Mutating a minibinder against a MIP18 family-like protein

How do you cover a greasy stretch of helix while also satisfying the polar and charged groups around its edge? That is the chemical problem posed by our target, a MIP18 family-like domain-containing protein from Pentapetalae. Our binder is a minibinder of 76 residues. All the structures here are computed, and every shift in binding is a prediction, not a measurement.

The target sequence: MFQAVPEGNKHLFRVLIFLTILNHIRDIKDPEHPYSLEELKVITEDAIEVDDKLSYVRVTFTPTVEHCSMATVIGLCLRVKLMRSLPQRYKVDIKVAPGTHATEAAVNKQLNDKERVAAALENPNLVDMVDECLAPTYA

The starting binder: SAIEKLKKFFRDKKINPKSIEYIEDFEEFDFSEKVIEAFVQVLVKKFGIDDKEDIEKLKKILREFKKEIEEERKRQ

Structure prediction before any mutation:
């Protein structure tokens, strides 16, 4: 009985996707603190899921406090950055870690609805916050 | 093109190109310096690339993917 051994190269592509995600998002500035999302453990390596066969990625983030009012800003930063960094065929799914935020379901619904994201990015105050948080990643 | 240079690099190092499925999709990745550094270390370790000049050539090729995407966007 043979176990099918995956072709060695599909693990490398998955690794490339993972490294692309991690290294594009780790330096995003937290909207309320003078630290990166990685430094605050809002983003960790184990919360990045990649399915290269289905062209699907999920990034789960953990707000620093249960009632963080900036959870949507963090999610928008992640979504904007990843949609620009990965092949266009990839579906990007952004979620708040289960049980870590009081309005988790509402935030998740907003972040995964393209019309709501587009509407949010028409708000100049919200765009300014997103741009400030993303600024360290452009240098 | 960057993809052909990468395939030639692998041939010159006697690395089977089929070891990197989806290599054509590399044309759509944003190869920032941090991504390049991290991925090259994976390639170095997996394929035993030990020559510093080869490592720098590989990094240069990966930087060309980003440049080609930016040039393509300007034409559209």
């Amino acid at each position: 009985m043979f176990q099918a051994v995956p072709e060695g190269n599909k693990h490398l592509f998955r690794v490339l996707i993972f490294l692309t995600i991690l290294n594009h998002i780790r330096d995003i500035k937290d909207p309320e603190h003078p630290y990166s999302l990685e430094e605050l453990k809002v983003i960790t390596e184990d919360a990045i899921e990649v399915d290269d066969k289905l062209s699907y990625v999920r990034v789960t983030f953990t707000p620093t406090v249960e009632h963080c009012s900036m959870a949507t800003v963090i999610g928008l930063c992640l979504r904007v950055k990843l949609m620009r960094s990965l092949p266009q065929r990839y579906k990007v799914d952004i979620k708040v870690a289960p049980g870590t935020h009081a309005t988790e379901a509402a935030v998740n619904k907003q972040l995964n609805d393209k019309e709501r994201v587009a509407a949010a990015l028409e708000n100049p105050n919200l765009v300014d916050m997103v741009d400030e948080c993303l600024a360290p990643t452009y240098a | 093109s960057a993809i052909e240079k990468l395939k030639k690099f692998f041939r010159d190092k006697k690395i089977n190109p089929k070891s990197i499925e989806y290599i054509e999709d590399f044309e759509e990745f944003d190869f920032s310096e941090k991504v390049i550094e991290a991925f090259v270390q994976v390639l170095v370790k997996k394929f035993g690339i030990d020559d510093k000049e080869d490592i720098e050539k590989l990094k240069k090729i990966l930087r060309e993917f980003k440049k080609e995407i930016e040039e393509e966007r300007k034409r559209q």

The target's helix displays Leu12, Phe13, Val15, Leu16, Ile17 and Leu19, then turns more polar at Thr20, Asn23 and His24. Alongside runs a loop bearing Ser85, Leu86, Pro87 and Arg89. The binder meets this surface with its second and third helices and the adjoining loops. We compare each mutant with the reference, meaning the best design up to that point, and begin with the starting binder in that role.

1. It is glutamate in place of Phe26 that we evaluate, and the result is predicted to be a far looser binder than the reference. In the binder's second helix, the phenyl ring rests against the target's Phe13 and Leu16. The mutant yields no reliable model of the complex, plausibly because a carboxylate is costly to bury against hydrocarbon. We keep phenylalanine.

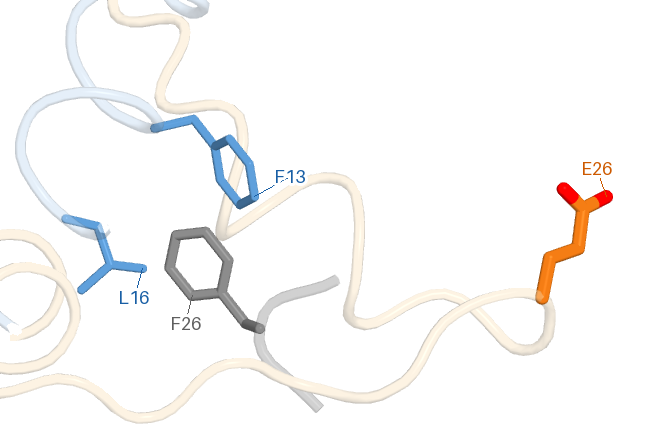
Glutamate in place of Phe26, overlaid on the earlier design's pose by target Phe13 and Leu16, with the old side chain gray, the new one orange and target residues blue. The close-ups each come from a single predicted structure, whose polar contacts are dashed; the discussion ignores those that don't recur across predictions.

2. Methionine in place of Phe39 leaves the predicted stability of the complex about unchanged. From the third helix, phenylalanine touches the target's Leu16 and Leu19; methionine retains only Leu16. Elsewhere, binder Tyr22 and Asp25 settle against target Arg89, and Asp25 also against Pro87, which may offset the loss. The reference stands.

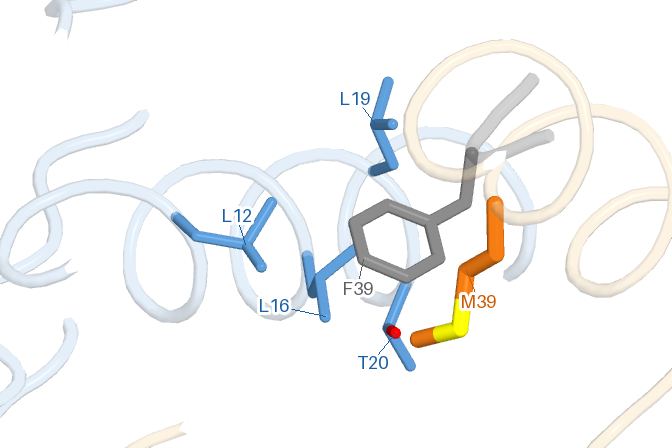
Methionine in place of Phe39, beside target Leu12, Leu16, Leu19 and Thr20.

3. Predicted binding under asparagine in place of Asp30 is improved. Old and new residues do the same things in this binder loop: both lie against the target's His24 and Ser85 and hydrogen-bond to them through the binder's backbone. So the contacts don't explain the gain, though a neutral amide may be cheaper to shield from water than a carboxylate. This mutant becomes the reference.

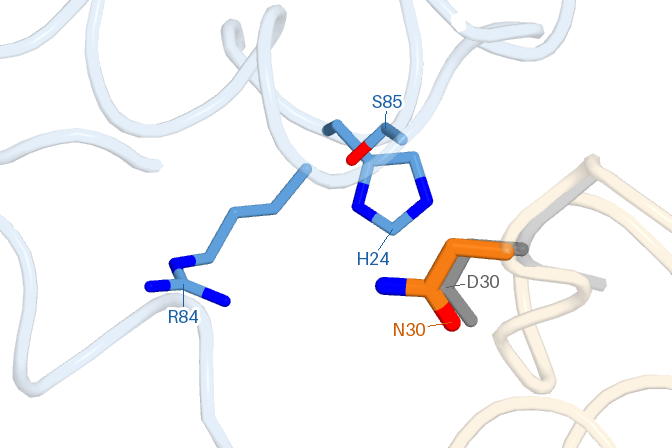
Asparagine in place of Asp30, with target His24, Arg84 and Ser85.

4. With tyrosine in place of Phe47, the binder may well hold the target much as before, according to the prediction. Phenylalanine, in the third helix, leans on the target's Leu12, whereas tyrosine only grazes it. That contact apparently contributes little, and we leave the mutation behind.

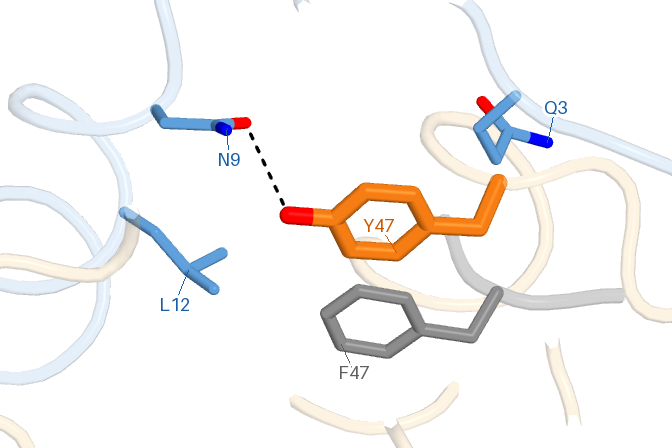
Tyrosine in place of Phe47, near target Gln3, Asn9 and Leu12.

5. Versus the reference, the mutant with glutamate in place of Asp25 is predicted to bind better. Aspartate, in the second helix, touches the target's Phe13 and forms a salt bridge with its Arg89. Glutamate keeps both and also nestles against Pro87 and Arg89. The extra methylene presumably supplies reach and contact surface without sacrificing the charge. The new reference carries Glu25 together with Asn30.

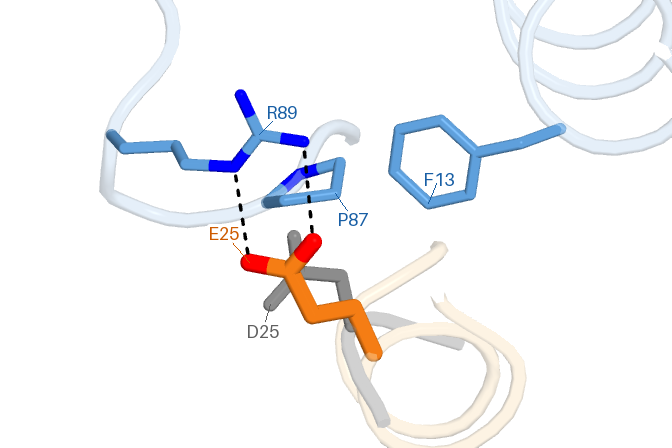
Glutamate in place of Asp25, among target Phe13, Pro87 and Arg89.

6. The binder bearing tryptophan in place of Tyr22 is expected to engage the target less tightly than the reference does. In the loop before the second helix, tyrosine meets the target's Phe13, and the larger indole adds Asn9 and Leu12. But look at the neighbors: binder Ile20 leaves target Leu12, Phe26 leaves Phe13, and Glu25 no longer lies snugly against Arg89. The ring seems to gain its contacts at their expense, so tyrosine stays.

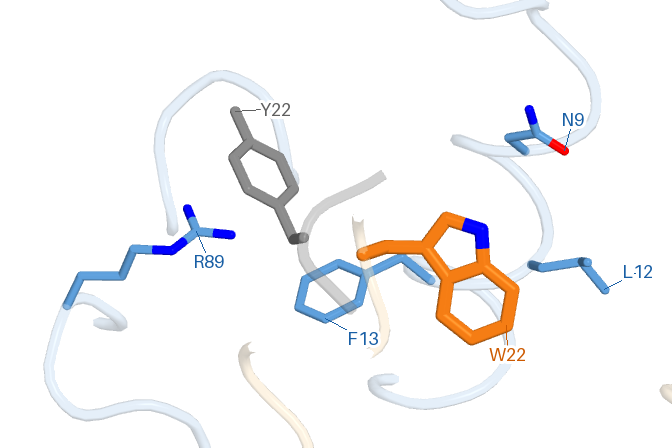
Tryptophan in place of Tyr22, with target Asn9, Leu12, Phe13 and Arg89.

7. It is serine in place of Ala38 that we test here, and the computed result is about as tight a binder as the reference. Both small side chains touch the target's Leu19 from the third helix, and serine adds a hydrogen bond to target Asn23. That bond may merely repay the cost of taking a hydroxyl out of water. We retain alanine.

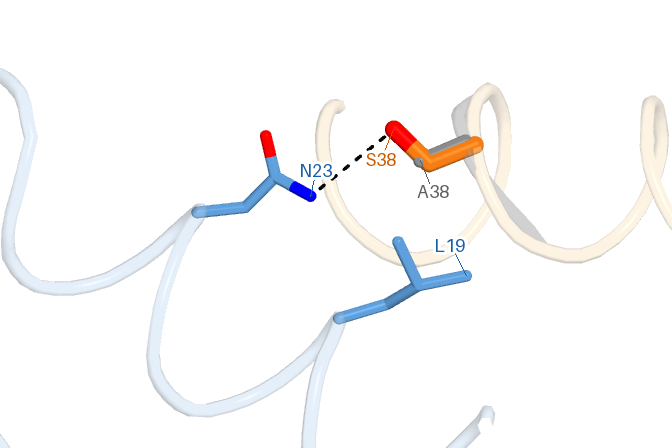
Serine in place of Ala38, next to target Leu19 and Asn23.

8. Tyrosine in place of Phe29 greatly destabilizes the modelled complex. From the loop between the second and third helices, phenylalanine fills a pocket formed by the target's Phe13, Leu16, Ile17, Thr20, Leu86 and Pro87. Tyrosine reaches target Tyr90 and hydrogen-bonds to it, but gives up Leu16 and Thr20. Binder Tyr22 and Phe26 find additional contacts, while Ile20 and Glu25 lose some. I infer that even a hydroxyl is enough to reseat the ring and disturb its surroundings. Phenylalanine remains.

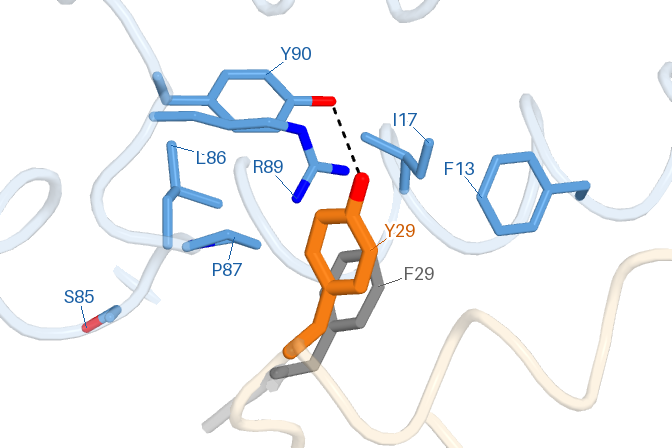
Tyrosine in place of Phe29, amid target Phe13, Ile17, Ser85, Leu86, Pro87, Arg89 and Tyr90.

9. Predicted binding under glutamine in place of Phe39 is severely impaired. In the present reference, this ring spans the target's Leu12, Leu16 and Leu19. With glutamine, no dependable bound arrangement emerges. A polar amide is probably a poor cover for leucines, and we discard it.

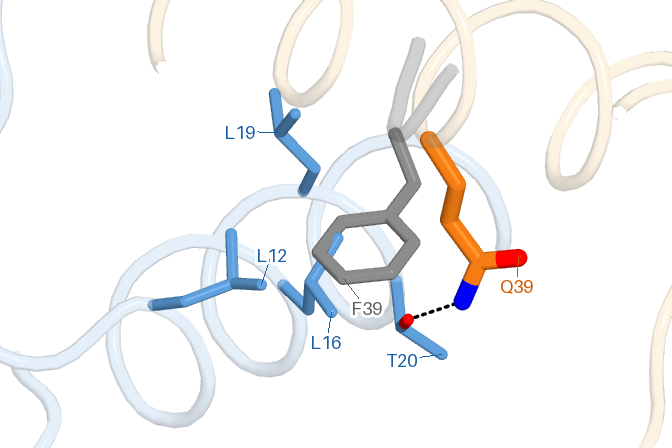
Glutamine in place of Phe39, facing target Leu12, Leu16, Leu19 and Thr20.

10. With aspartate in place of Glu21, the prediction is that the binder may well grip the target about as before. This loop glutamate only brushes the target's Asn9, Lys10 and Phe13. Aspartate sits against Lys10, while binder Lys46 loses touch with target Gly8. It looks like an even trade at the rim, and the reference is unchanged.

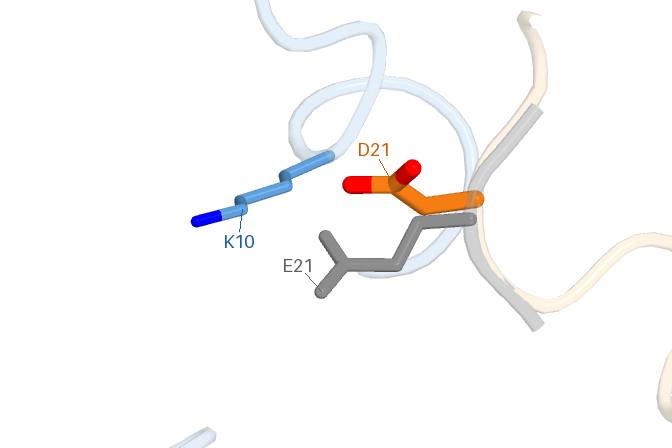
Aspartate in place of Glu21, beside target Lys10.

11. Versus the reference, the mutant with tyrosine in place of Phe39 is computed to bind about equally well. The ring still covers the target's Leu16 and Leu19, picks up Val15, and exchanges its nonpolar contact with Leu12 for a hydrogen bond to that residue's backbone. Unlike glutamine, tyrosine preserves the aromatic face, which may be why its polar group is tolerated. It is not carried forward.

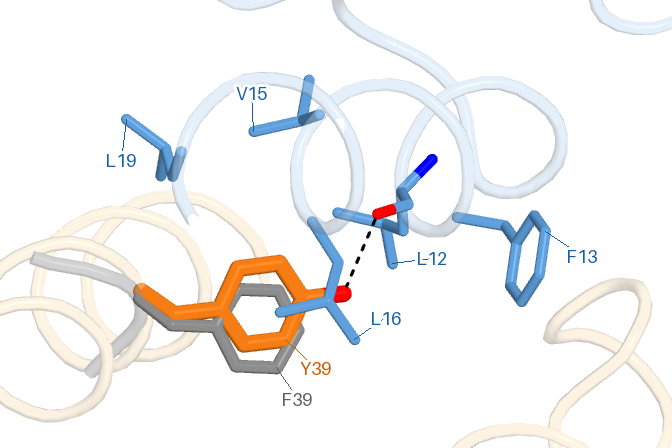
Tyrosine in place of Phe39, with target Leu12, Phe13, Val15, Leu16 and Leu19.

12. The binder bearing methionine in place of Phe39, now alongside Glu25 and Asn30, is predicted to engage the target far less tightly than the reference does. Where phenylalanine covers the target's Leu12, Leu16 and Leu19, methionine gives no trustworthy complex to inspect. Remember that this same mutation is roughly neutral in the starting binder. The contacts don't explain the difference, but tolerance in one background evidently need not transfer to another. We stay with phenylalanine.

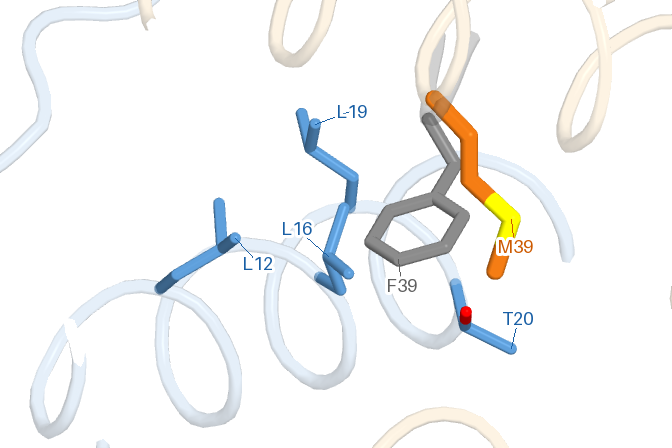
Methionine in place of Phe39, shown with target Leu12, Leu16, Leu19 and Thr20.

13. It is arginine in place of Lys34 that we consider, and the mutant is expected to be about as tight a binder as the reference. Early in the third helix, either residue touches the target's Asn23 and forms a salt bridge with its Asp27. Arginine adds close contact with Asp27 and with target Arg26, but thereby brings positive charges together. These effects may cancel, and lysine stays.

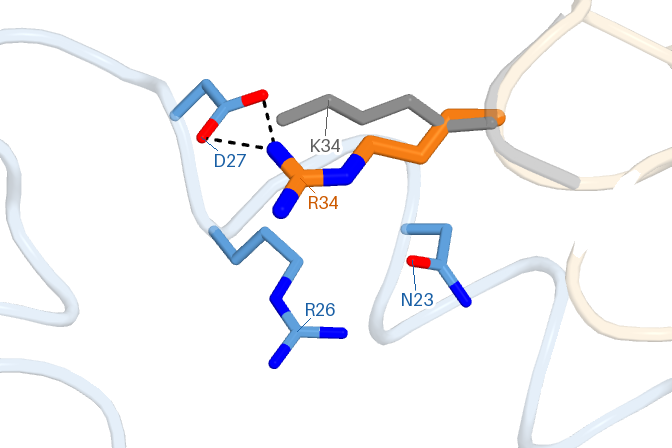
Arginine in place of Lys34, near target Asn23, Arg26 and Asp27.

14. Glutamine in place of Phe31 is predicted to destabilize the complex profoundly. This loop phenylalanine touches only the target's Leu16, yet without it no convincing docked structure appears. Perhaps the ring both shields Leu16 from water and braces the binder's own loop, jobs an amide would do poorly. We keep the reference.

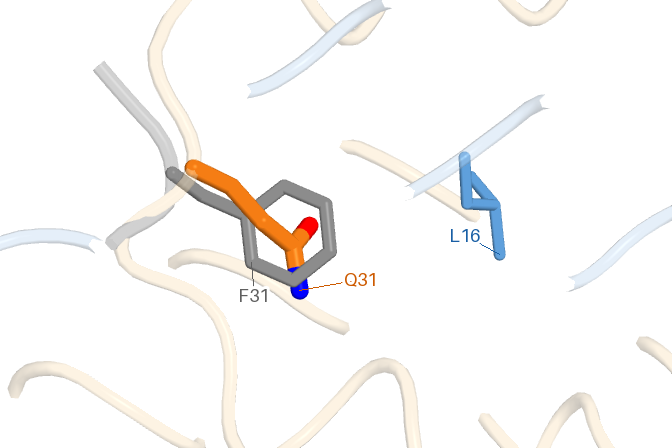
Glutamine in place of Phe31, beside target Leu16.

15. Modelled binding under tryptophan in place of Phe29 is heavily impaired. The indole keeps most of phenylalanine's pocket contacts and hydrogen-bonds to the target's Thr20, but loses Leu86. Binder Asn30, Val35 and Val42 gain contacts, yet Ile20, Phe31 and Phe39 part from target Leu12, Leu16 and Leu19, respectively. As with tyrosine, a larger, more polar ring seems to unsettle the interface more than a hydrogen bond can repay. The mutation is dropped.

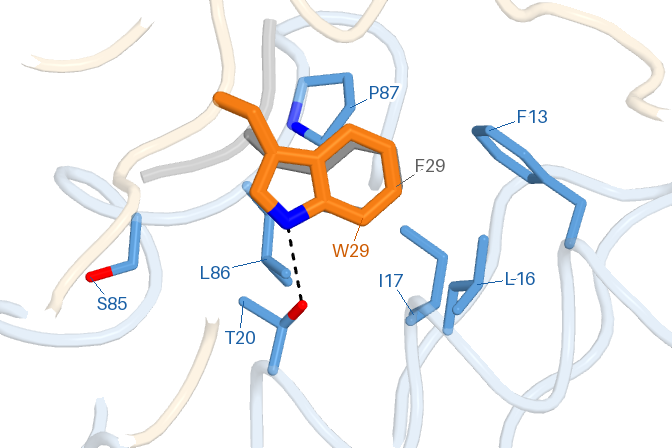
Tryptophan in place of Phe29, among target Phe13, Leu16, Ile17, Thr20, Ser85, Leu86 and Pro87.

16. With arginine in place of Lys46, the binder may well attach about as firmly as before, on this prediction. Late in the third helix, lysine lies against the target's Gly8 and Asn9. Arginine instead hydrogen-bonds to the backbone of Gly8. At this edge, where water probably competes, the exchange seems to buy nothing, so we don't adopt it.

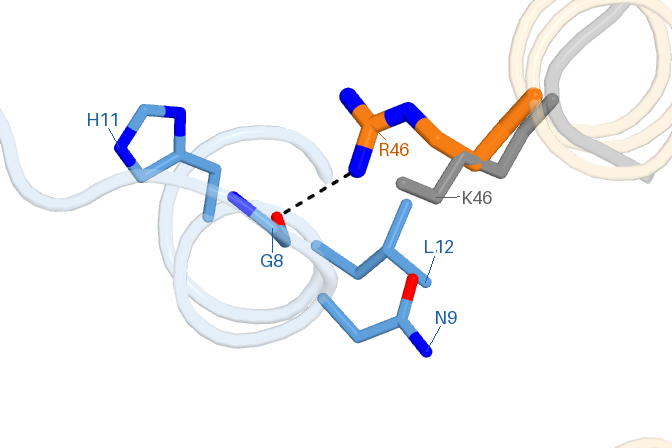
Arginine in place of Lys46, with target Gly8, Asn9, His11 and Leu12.

17. Versus the reference, the mutant with leucine in place of Lys46 is expected to bind about equally well. Leucine keeps the target's Asn9 and swaps Gly8 for Leu12. Taken with arginine, this suggests that the position depends little on charge. Lysine is retained.

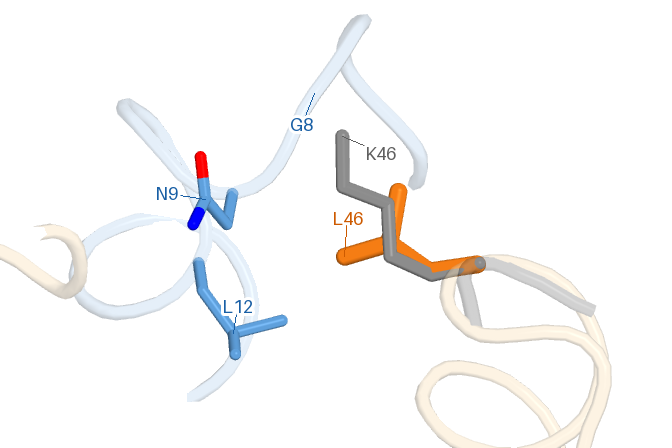
Leucine in place of Lys46, near target Gly8, Asn9 and Leu12.

18. The binder bearing phenylalanine in place of Glu28 is predicted to engage the target much less tightly than the reference does. Glutamate, in the second helix, rests on the target's Pro87 and hydrogen-bonds to the backbone of Gln88. Phenylalanine keeps Pro87 but cannot make that bond. Binder Ile20, Glu25 and Lys46 also slip away from target Leu12, Pro87 and Gly8, respectively, suggesting that glutamate helps position the whole binder. We keep it.

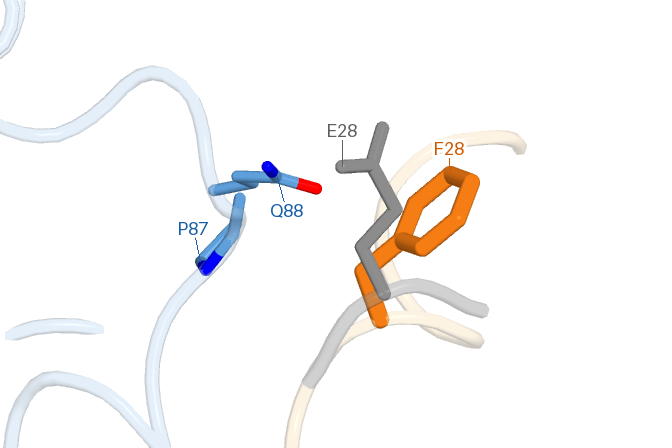
Phenylalanine in place of Glu28, beside target Pro87 and Gln88.

The best design overall is therefore the fifth mutant, with glutamate in place of Asp25 and asparagine in place of Asp30. Its interface is modelled with confidence, and it is predicted to bind far better than the starting binder.

Its sequence: SAIEKLKKFFRDKKINPKSIEYIEEFEEFNFSEKVIEAFVQVLVKKFGIDDKEDIEKLKKILREFKKEIEEERKRQ

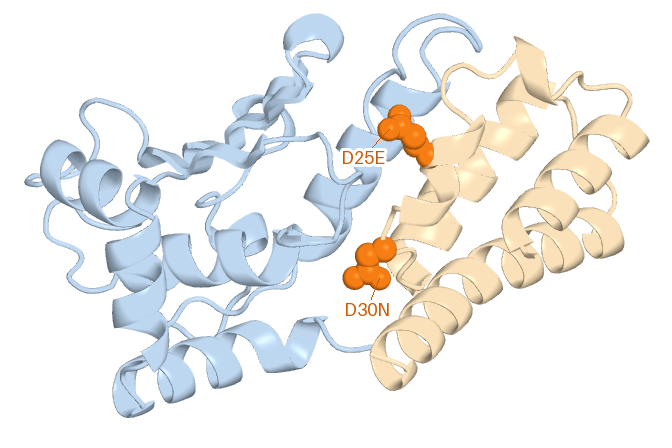
The whole final complex, with the target pale blue, the binder pale orange and the side chains that differ from the start as orange spheres.

So what does this target want? The predictions favor an aromatic core of binder Phe26, Phe29, Phe31 and Phe39, converging on the target's Leu16. At position 29, plain phenylalanine is preferred to either larger ring. At 39, tyrosine also serves, while methionine is unreliable.

Around that core, they favor well-fitted polar residues on the binder: glutamate at 25 to reach target Arg89, glutamate at 28 for the backbone of Gln88, and neutral asparagine at 30 beside His24 and Ser85. Either lysine or arginine at 34 pairs with target Asp27. Binder positions 21, 38, 46 and 47 accept the mutations tried, without predicted benefit.

What the predictions warn against is trading core rings for charges or amides, enlarging the binder's rings at 22 or 29, and replacing its Glu28 with an aromatic. Here, an added hydrogen bond or contact is no guarantee of better predicted binding, especially when neighboring residues lose their hold to make room for it.